# Antibody Fv replacements against the RCK C-terminal domain of bll3471

The target is the RCK C-terminal domain of the uncharacterized transporter bll3471 from Bradyrhizobium diazoefficiens.

Target sequence: PKTENLSYRKFQARAYRVTAAAGRTVKAIEEDIGSRTVIERIVRQGADIEPRLDTVLEAGDDIVIAGRTAAIVAAKPIIGT

Starting Fv, with heavy and light chains each numbered sequentially: VH: EVQLVQSGAEVKKPGSSVKVSCKASGGTFRDLSISWVRQAPGQGLEWMGAIYLSIGATNYAQKFQGRVTITADESTSTAYMELSSLRSEDTAVYYCARLRIVAGILDYWGQGTLVTVSS VL: NFMLTQPHSVSESPGKTVTISCTRSSGDIEDAAVQWYQQRPGSAPTTVIYEDDLRPSGVPDRFSGSIDSSSNSASLTISGLKTEDEADYYCQSVDLDTRYVIFGGGTKLTVL

Backbone model:
């Protein structure tokens, strides 16, 4: 089947290195991007950190974020590289 | 939960400037983005610009570029919108609203500030 | 930047269903989230639908939103119309290239 059209568009997962988002919580970042956005994974110095809503992102974290493709691409200025 | 409280109504002469304040409470001020939206009597909503505190940037609608300045004071948790070179067509209610940057949702609105420009 | 076009006014009887359209002039309606705001006279707008089809807490489920890619439009549907639904309704989206907030022209809903 093509795209499942259940009130959302194409979804994508993308990895970012945290720079701009340092010091902000997972919750704050997800709110800026949209409620269909989930930070699925946080890797800090080689170790998995559980991505709870109150988890604070640190500079240098690698995160995997999933959501609408256009929103995830547009999120670069609020997350990092 | 975020609350936004705006400064009171103003009457201005053409050619002058107005600066409207928007004090935020609730939430973390650094995480906020604040949009300014105006509405002339009997007209629709018109976006003027925004300040994105989390990334330290501003953005202005092309129509207002050069006349609008949006600023914030972290120590008082207050955003400001200043509109210069006022004309009678700038008579409107000016709202501030919390913006979720990418989703574009304006989910908390101030009560509005009436600015009347009359000769 | 694109424009969002709404009908100027719509009317319908209490208990019936109304649909308000919001057509995007260029680019795809699917590219960015669509919000709907309700505004009663003398009041600030309030959100009734966000991100195409989600309702904030406290908004009754007779308000629903949808996207139609083939007509490049969004719709707000209000079923079981009540006289208190009489208001102005605005759709809104974002141009992701410029981050401009774009409002539709607004629709006056009259409940007869």
């Amino acid at each position: 089947p093509k795209t499942e059209n259940l009130s959302y568009r194409k979804f994508q997962a993308r990895a970012y290195r945290v720079t701009a988002a340092a010091g902000r919580t997972v919750k704050a970042i997800e709110e800026d991007i949209g409620s269909r956005t989930v930070i699925e994974r946080i890797v800090r110095q080689g170790a998995d950190i559980e991505p709870r809503l109150d988890t604070v992102l640190e500079a240098g974290d690698d995160i995997v974020i999933a959501g609408r493709t256009a929103a995830i691409v547009a999120a670069k200025p609020i997350i990092g590289t | 939960e975020v609350q936004l409280v705006q400064s009171g109504a103003e009457v201005k002469k053409p050619g002058s400037s107005v600066k409207v304040s928007c004090k935020a409470s609730g939430g973390t001020f650094r995480d906020l983005s604040i949009s300014w939206v105006r509405q002339a009597p009997g007209q629709g909503l018109e976006w003027m610009g925004a300040i994105y505190l989390s990334i330290g940037a501003t953005n202005y609608a092309q129509k207002f570029q050069g006349r609008v300045t949006i600023t914030a004071d972290e120590s008082t948790s207050t955003a400001y919108m200043e509109l210069s070179s006022l004309r009678s067509e700038d008579t409107a209610v000016y709202y501030c609203a919390r913006l979720r940057i990418v989703a574009g949702i304006l989910d908390y609105w101030g009560q509005g500030t009436l600015v009347t420009v009359s000769s | 930047n694109f424009m969002l076009t709404q009908p100027h006014s719509v009317s319908e009887s209490p208990g019936k269903t109304v649909t308000i359209s919001c057509t995007r002039s260029s680019g795809d309606i699917e590219d960015a989230a669509v919000q709907w705001y309700q505004q009663r006279p003398g009041s600030a707008p309030t959100t009734v639908i966000y991100e195409d089809d989600l309702r904030p807490s406290g908004v009754p489920d007779r308000f629903s939103g949808s996207i139609d890619s083939s007509s490049n439009s969004a719709s707000l549907t209000i079923s079981g119309l009540k006289t208190e639904d009489e208001a102005d309704y605005y759709c809104q989206s974002v141009d992701l290239d410029t981050r401009y907030v774009i409002f539709g022209g607004g629709t006056k809903l009259t409940v007869l």

All structures and binding outcomes here are computed predictions, and none has been checked by experiment.

## Heavy CDR-H1 and CDR-H2 at target Arg24

For the heavy p.Asp31Glu mutant, predicted binding to the target deteriorates. In CDR-H1, both acids lie against the target loop residue Arg24 and form a salt bridge with it. In the mutant, however, heavy Ser54 loses its hydrogen bond and packing with that arginine. The extra methylene probably disturbs an arrangement in which two binder loops share one target side chain. The starting design remains the incumbent, the best design so far and the parent of the next mutant.

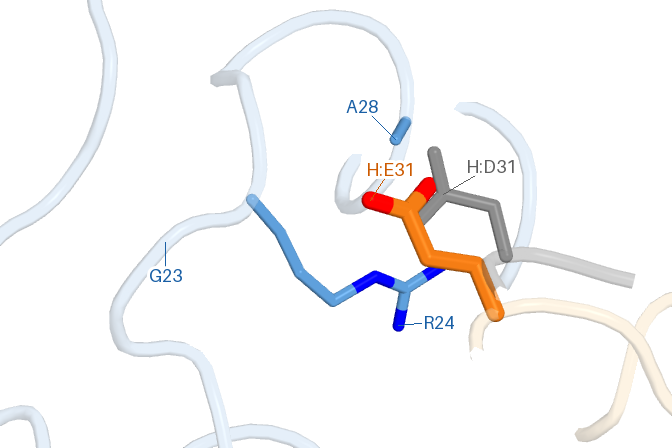
Heavy p.Asp31Glu is shown with the old side chain in gray, the new one in orange, and target Gly23, Arg24 and Ala28 in blue. The close-ups each come from a single predicted structure, whose polar contacts are dashed; the text goes by what most predictions agree on, which may be fewer bonds.

The heavy p.Ser54Ala mutant is predicted to bind far worse. Serine in CDR-H2 hydrogen-bonds to target Arg24 and rests against it, whereas alanine, lacking the hydroxyl, only grazes target Ala20 and Arg24. Heavy Arg100 also comes close to the like charge of Arg24. The small polar side chain appears to help organize this region, and it is retained.

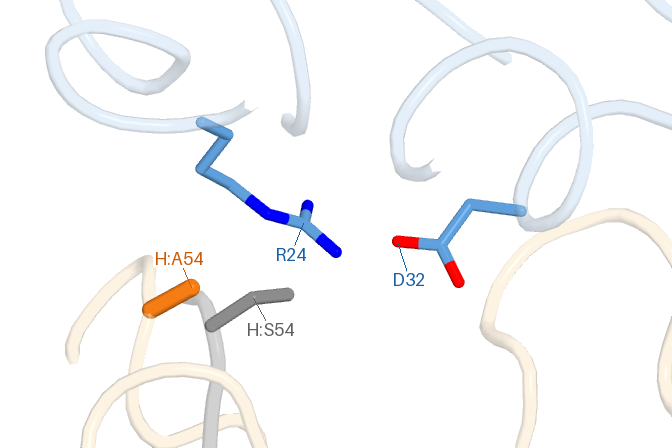
Heavy p.Ser54Ala is shown with target Arg24 and Asp32.

Heavy p.Asp31Lys makes predicted binding much weaker. The acid that pairs with target Arg24 becomes a base, and the Fv can no longer be placed reliably on the target. Charge repulsion is a plausible cause, although the mutant offers no dependable contacts to inspect.

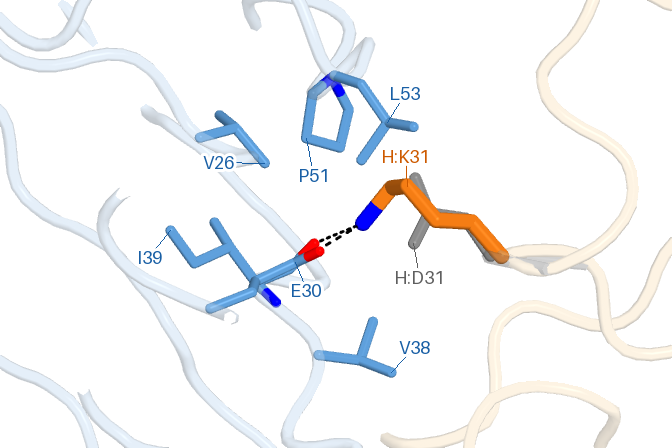
Heavy p.Asp31Lys is shown with the old binder overlaid on the new pose, near target Val26, Glu30, Val38 and Ile39.

## Light CDR-L1, heavy CDR-H3 and the target helices

The predicted effect of light p.Ala32Gln is to leave binding about as it is. Alanine in CDR-L1 scarcely reaches target Arg68, while the glutamine residue makes a backbone hydrogen bond to target Arg9. Other light-chain contacts appear, but the hydrogen bond from heavy Ser54 to target Arg24 disappears. Gains and losses may cancel, and the incumbent stays.

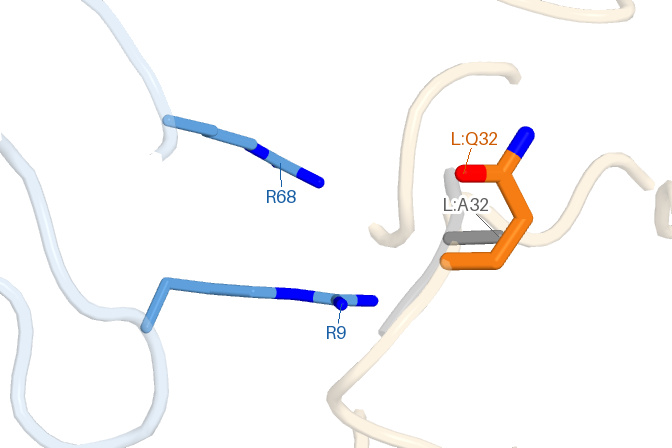
Light p.Ala32Gln is shown with target Arg9 and Arg68.

For the heavy p.Arg100His/light p.Asp31Thr mutant, binding is expected to deteriorate. Histidine in CDR-H3 keeps the arginine's packing against target Glu31 and adds a hydrogen bond to its backbone. Light position 31 trades a marginal contact with target Ala70 for a backbone hydrogen bond to target Tyr8, and light Leu96 leaves target Ala74. Removing a positive charge beside an acidic patch may be costly, but the two replacements cannot be judged separately. Neither is kept.

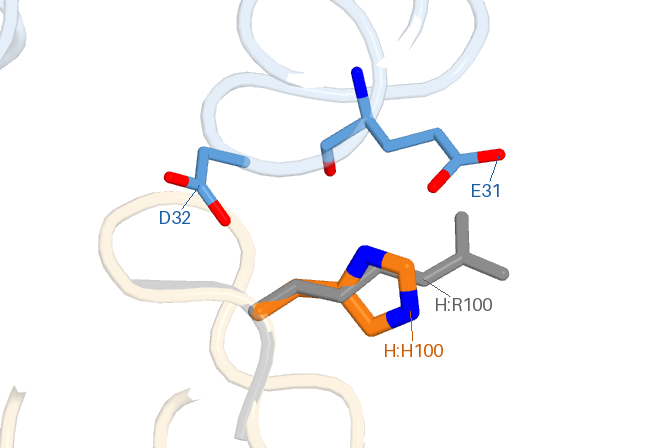
Heavy p.Arg100His is shown with target Glu31 and Asp32.

The heavy p.Leu32Phe/heavy p.Val102Ile mutant is predicted to bind better and becomes the incumbent. Isoleucine in CDR-H3 preserves valine's main-chain hydrogen bond with target Asp32 and its packing against target Ile33, Ala71 and Ala74, and it also reaches Ala75. Heavy Arg100 gains a salt bridge with target Asp32. Heavy position 32 has no stable target contact with either side chain. Fuller coverage of the nonpolar helical surface could explain the gain, as could an indirect effect of phenylalanine on loop shape.

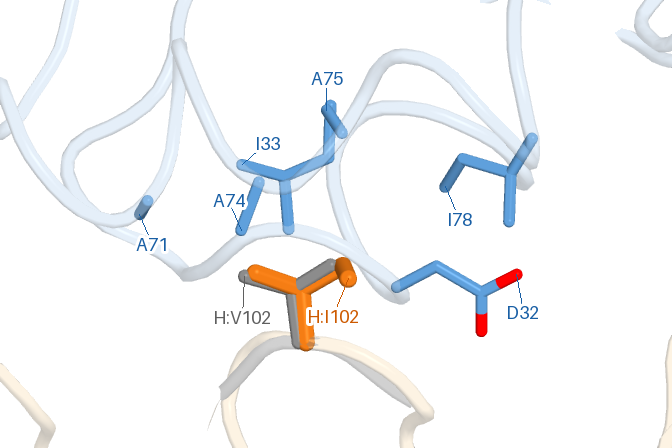
Heavy p.Val102Ile is shown with target Asp32, Ile33, Ala71, Ala74, Ala75 and Ile78.

Heavy p.Ala103Asn makes modelled binding much weaker. Alanine at this CDR-H3 position forms a main-chain hydrogen bond with target Asp32, and with asparagine no trustworthy pose emerges. Where two backbones approach so closely, there is probably little room for a larger polar side chain.

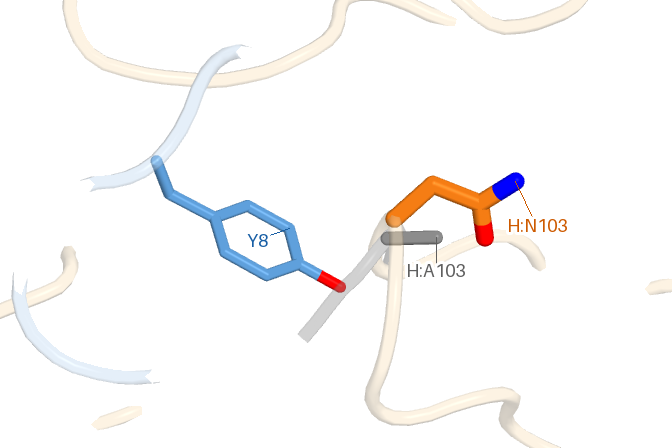
Heavy p.Ala103Asn is shown with the old binder overlaid on the new pose, near target Tyr8.

What heavy p.Ile55Leu does to predicted binding is strengthen it slightly, and the replacement joins the incumbent. Both CDR-H2 side chains lie against Ile78 in a target helix. Leucine's different branching may fit that surface a little better, but the unchanged contacts do not explain the gain.

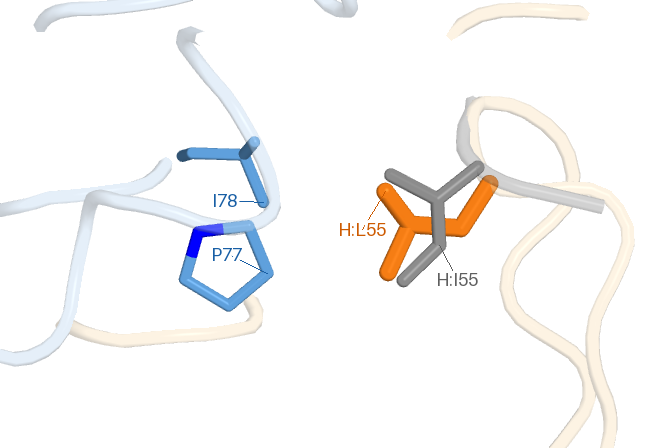
Heavy p.Ile55Leu is shown with target Pro77 and Ile78.

For the light p.Ala32Glu mutant, predicted binding deteriorates sharply. Like alanine, glutamate only brushes target Arg68, so the added charge finds no salt bridge. The pose shifts, separating heavy Ser54 from target Arg24 and removing the packing of heavy Arg100 against target Glu31. Because the similarly sized glutamine is tolerated here, charge is a likelier cause than bulk.

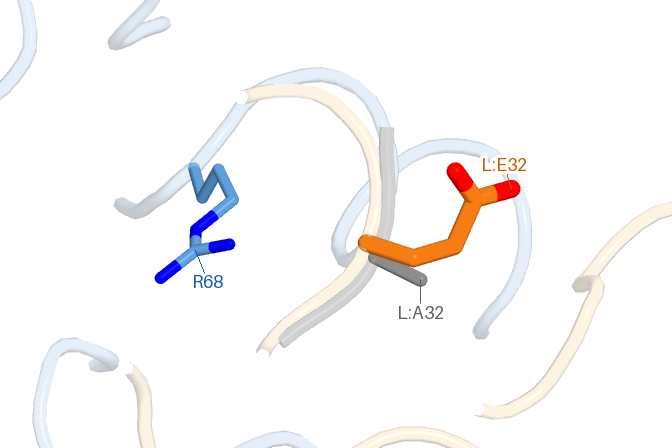
Light p.Ala32Glu is shown with target Arg68.

## The CDR3 loops and their neighbors

The light p.Arg99Phe mutant is expected to bind slightly better and becomes the incumbent. Arginine in CDR-L3 hardly meets target Pro77, whereas phenylalanine sits against it. Heavy Ile101 also gains packing with target Asp32. Aromatic rings often pair well with the nonpolar ring of proline, which may account for the small improvement.

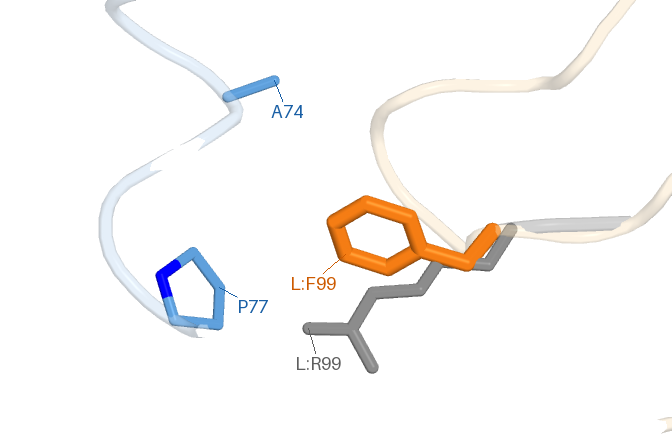
Light p.Arg99Phe is shown with target Ala74 and Pro77.

Heavy p.Leu99Arg makes predicted binding much weaker. Leucine in CDR-H3 has only a glancing contact with target Asp32, and arginine makes no lasting target contact despite its complementary charge. Neighboring CDR-H3 residues gain contacts, but light Glu51 loses hydrogen bonds to target Ser35 and Arg36, along with its packing against Ser35. Leucine may therefore support the shape of the binding site from within the Fv.

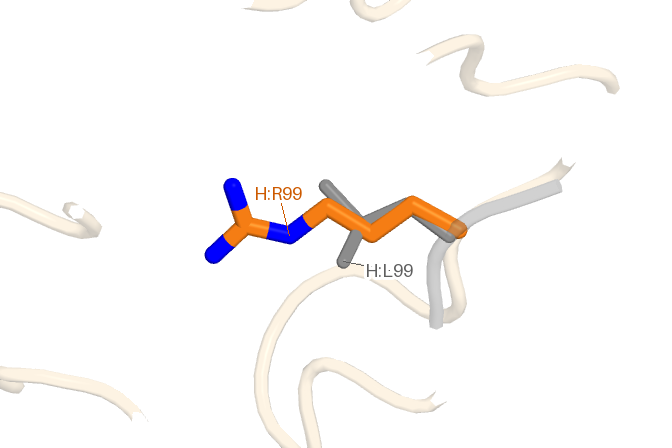
Heavy p.Leu99Arg is shown with no target residue close enough to be drawn.

The computed effect of light p.Ala33Asp is to leave binding essentially as it is. Aspartate in CDR-L1 turns a faint contact with the target strand residue Arg68 into a salt bridge, but light Asp52 loses its own bridge to that arginine. The main-chain bond between heavy Ala103 and target Ile33 also goes. Arg68 seems to change partners without net benefit, and the incumbent stands.

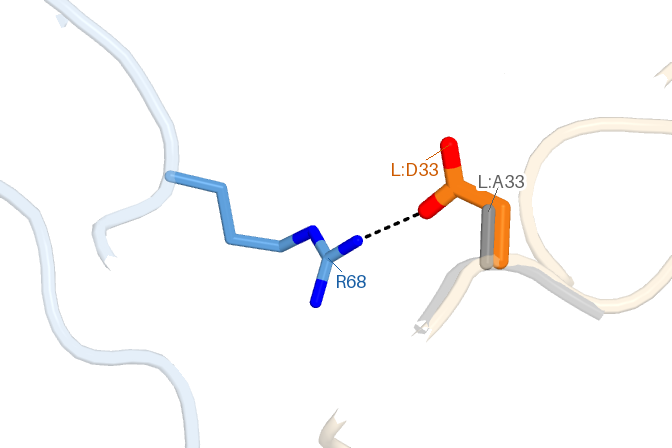
Light p.Ala33Asp is shown with target Arg68.

For the heavy p.Phe32Tyr/heavy p.Ile102Val mutant, predicted binding persists roughly unchanged. Tyrosine, like phenylalanine, has no stable target contact. Valine gives up target Ala75 but keeps the main-chain bond and the other nonpolar contacts. This cautions against crediting the earlier gain to heavy Ile102 alone: an aromatic residue at heavy position 32 may contribute, although no mutant isolates it. The incumbent keeps heavy Phe32 and Ile102.

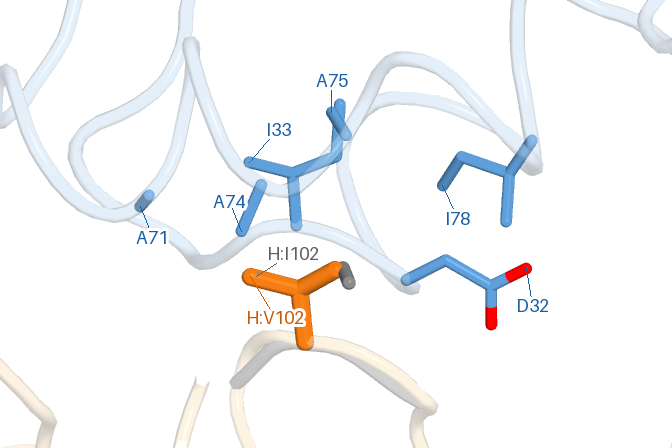
Heavy p.Ile102Val is shown with target Asp32, Ile33, Ala71, Ala74, Ala75 and Ile78.

The heavy p.Ala103Pro/light p.Phe99Arg mutant is predicted to bind far worse. In the incumbent, heavy Ala103 makes main-chain hydrogen bonds with target Asp32 and Ile33, and light Phe99 covers target Pro77. The mutant has no well-defined pose. Proline is the likelier cause, since it lacks a backbone amide hydrogen and restricts loop geometry, while arginine at light position 99 is only slightly inferior on its own.

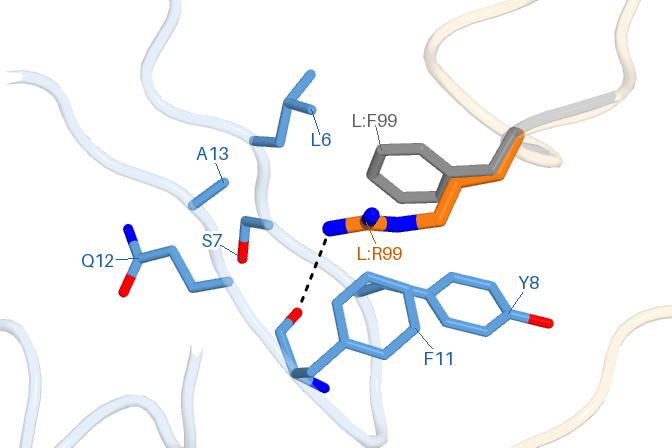
Light p.Phe99Arg is shown with the old binder overlaid on the new pose, near target Leu6, Ser7, Tyr8 and Phe11.

## Around target Arg24, Arg36 and Arg68

Heavy p.Asp31Trp makes computed binding much weaker. Tryptophan lies against target Gly23 and Arg24 but cannot reproduce aspartate's salt bridge, and heavy Ser54 again loses its hold on Arg24. Taken with the glutamate and lysine mutants, this suggests that the position needs both a negative charge and a short side chain.

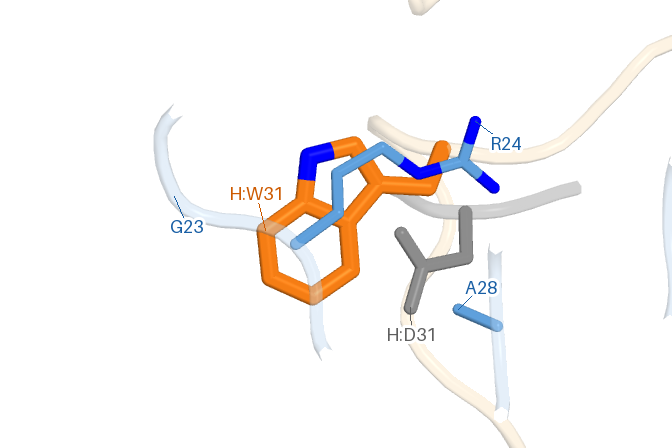
Heavy p.Asp31Trp is shown with target Gly23, Arg24 and Ala28.

What light p.Asp31Met does to predicted binding is leave it much as it is. Methionine in CDR-L1 settles against target Ala70, which aspartate only skims. Meanwhile, heavy Arg100 loses a salt bridge with target Glu31, and light Phe99 loses its packing with target Pro77. These losses may offset the new nonpolar contact, and the replacement is not kept.

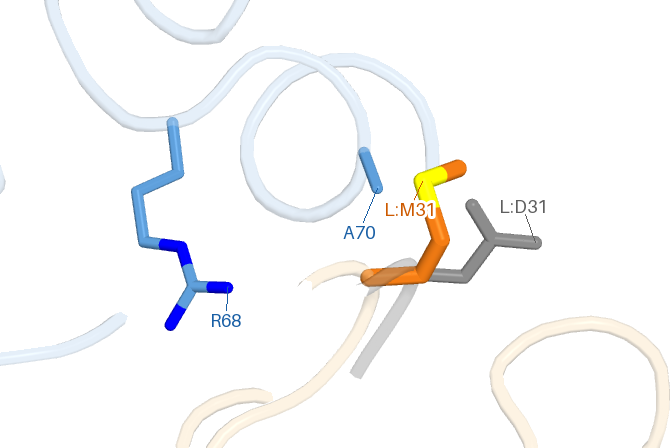
Light p.Asp31Met is shown with target Arg68 and Ala70.

For the light p.Asp52Glu mutant, binding is expected to remain about the same. Aspartate in CDR-L2 pairs with target Arg68, and the longer glutamate reaches both Arg68 and Arg36. Heavy Ile102, however, loses contact with target Ala74. An extra surface salt bridge often yields little because charged groups must shed water to pair, which may apply here. The incumbent is unchanged.

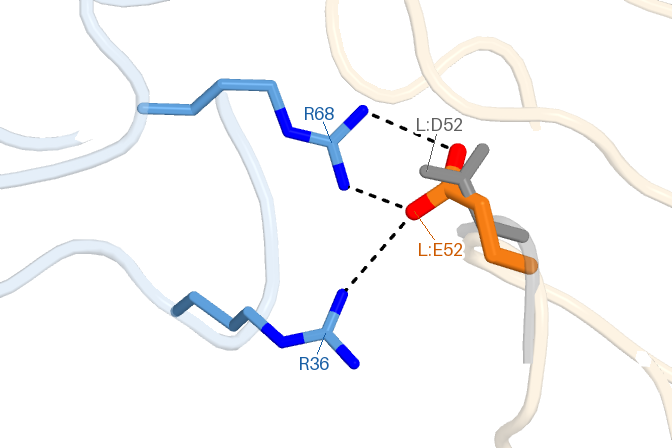
Light p.Asp52Glu is shown with target Arg36 and Arg68.

The light p.Glu51Tyr mutant is predicted to bind far worse. Glutamate in CDR-L2 fits against the target loop at Gly34 and Ser35, hydrogen-bonds to the side chain and backbone of Ser35, and makes a backbone hydrogen bond to Arg36. With tyrosine, the placement of the Fv becomes uncertain. A bulky neutral ring probably cannot sustain this close polar network.

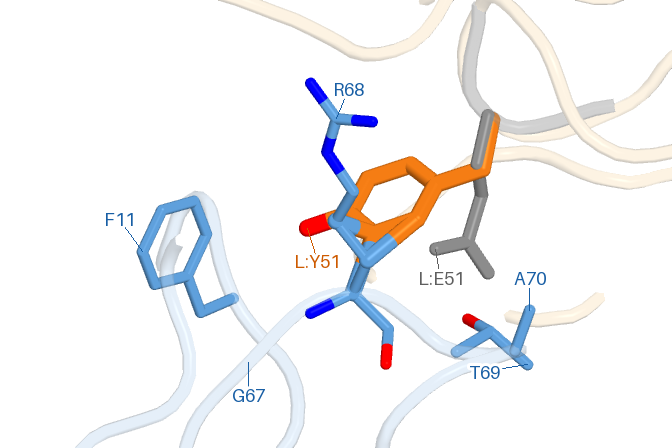
Light p.Glu51Tyr is shown with the old binder overlaid on the new pose, near target Phe11, Gly67, Arg68, Thr69 and Ala70.

## The interface as a whole

The best design carries heavy p.Leu32Phe/heavy p.Ile55Leu/heavy p.Val102Ile/light p.Arg99Phe. It is predicted to bind far better than the starting Fv, and its interface is modelled with confidence.

Final Fv: VH: EVQLVQSGAEVKKPGSSVKVSCKASGGTFRDFSISWVRQAPGQGLEWMGAIYLSLGATNYAQKFQGRVTITADESTSTAYMELSSLRSEDTAVYYCARLRIIAGILDYWGQGTLVTVSS VL: NFMLTQPHSVSESPGKTVTISCTRSSGDIEDAAVQWYQQRPGSAPTTVIYEDDLRPSGVPDRFSGSIDSSSNSASLTISGLKTEDEADYYCQSVDLDTFYVIFGGGTKLTVL

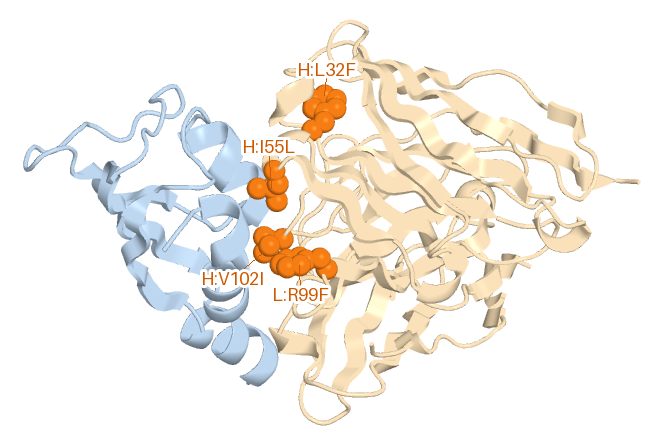
The whole final complex is shown with the target in pale blue, the binder in pale orange, and side chains that differ from the start as orange spheres.

The predictions favor a binder that preserves three anchors. At target Arg24, they favor a short acid at heavy position 31 and the small hydroxyl side chain of heavy Ser54. At target Asp32 and Ile33, they favor main-chain pairing through heavy positions 102 and 103, with compact alanine at 103. Along target Gly34 to Arg36, they favor the hydrogen-bonding glutamate at light position 51. Complementary charges accompany these anchors: heavy Arg100 meets target Glu31, and light Asp52 and Asp53 meet target Arg68 and Arg36, respectively.

On the nonpolar helical surface, the predictions favor leucine at heavy position 55 against target Ile78, phenylalanine at light position 99 against target Pro77, and isoleucine or valine at heavy position 102 against target Ile33, Ala71 and Ala74. Behind the interface, they favor keeping heavy Leu99 and possibly an aromatic residue at heavy position 32.

They disfavor longer, bulky or basic residues at heavy position 31, alanine at heavy 54, asparagine and probably proline at heavy 103, and tyrosine at light 51. They also disfavor new charges that find no target partner, as at light 32 and heavy 99. Extra contacts around target Arg68 and Ala70 bring no predicted gain where established contacts are lost in exchange.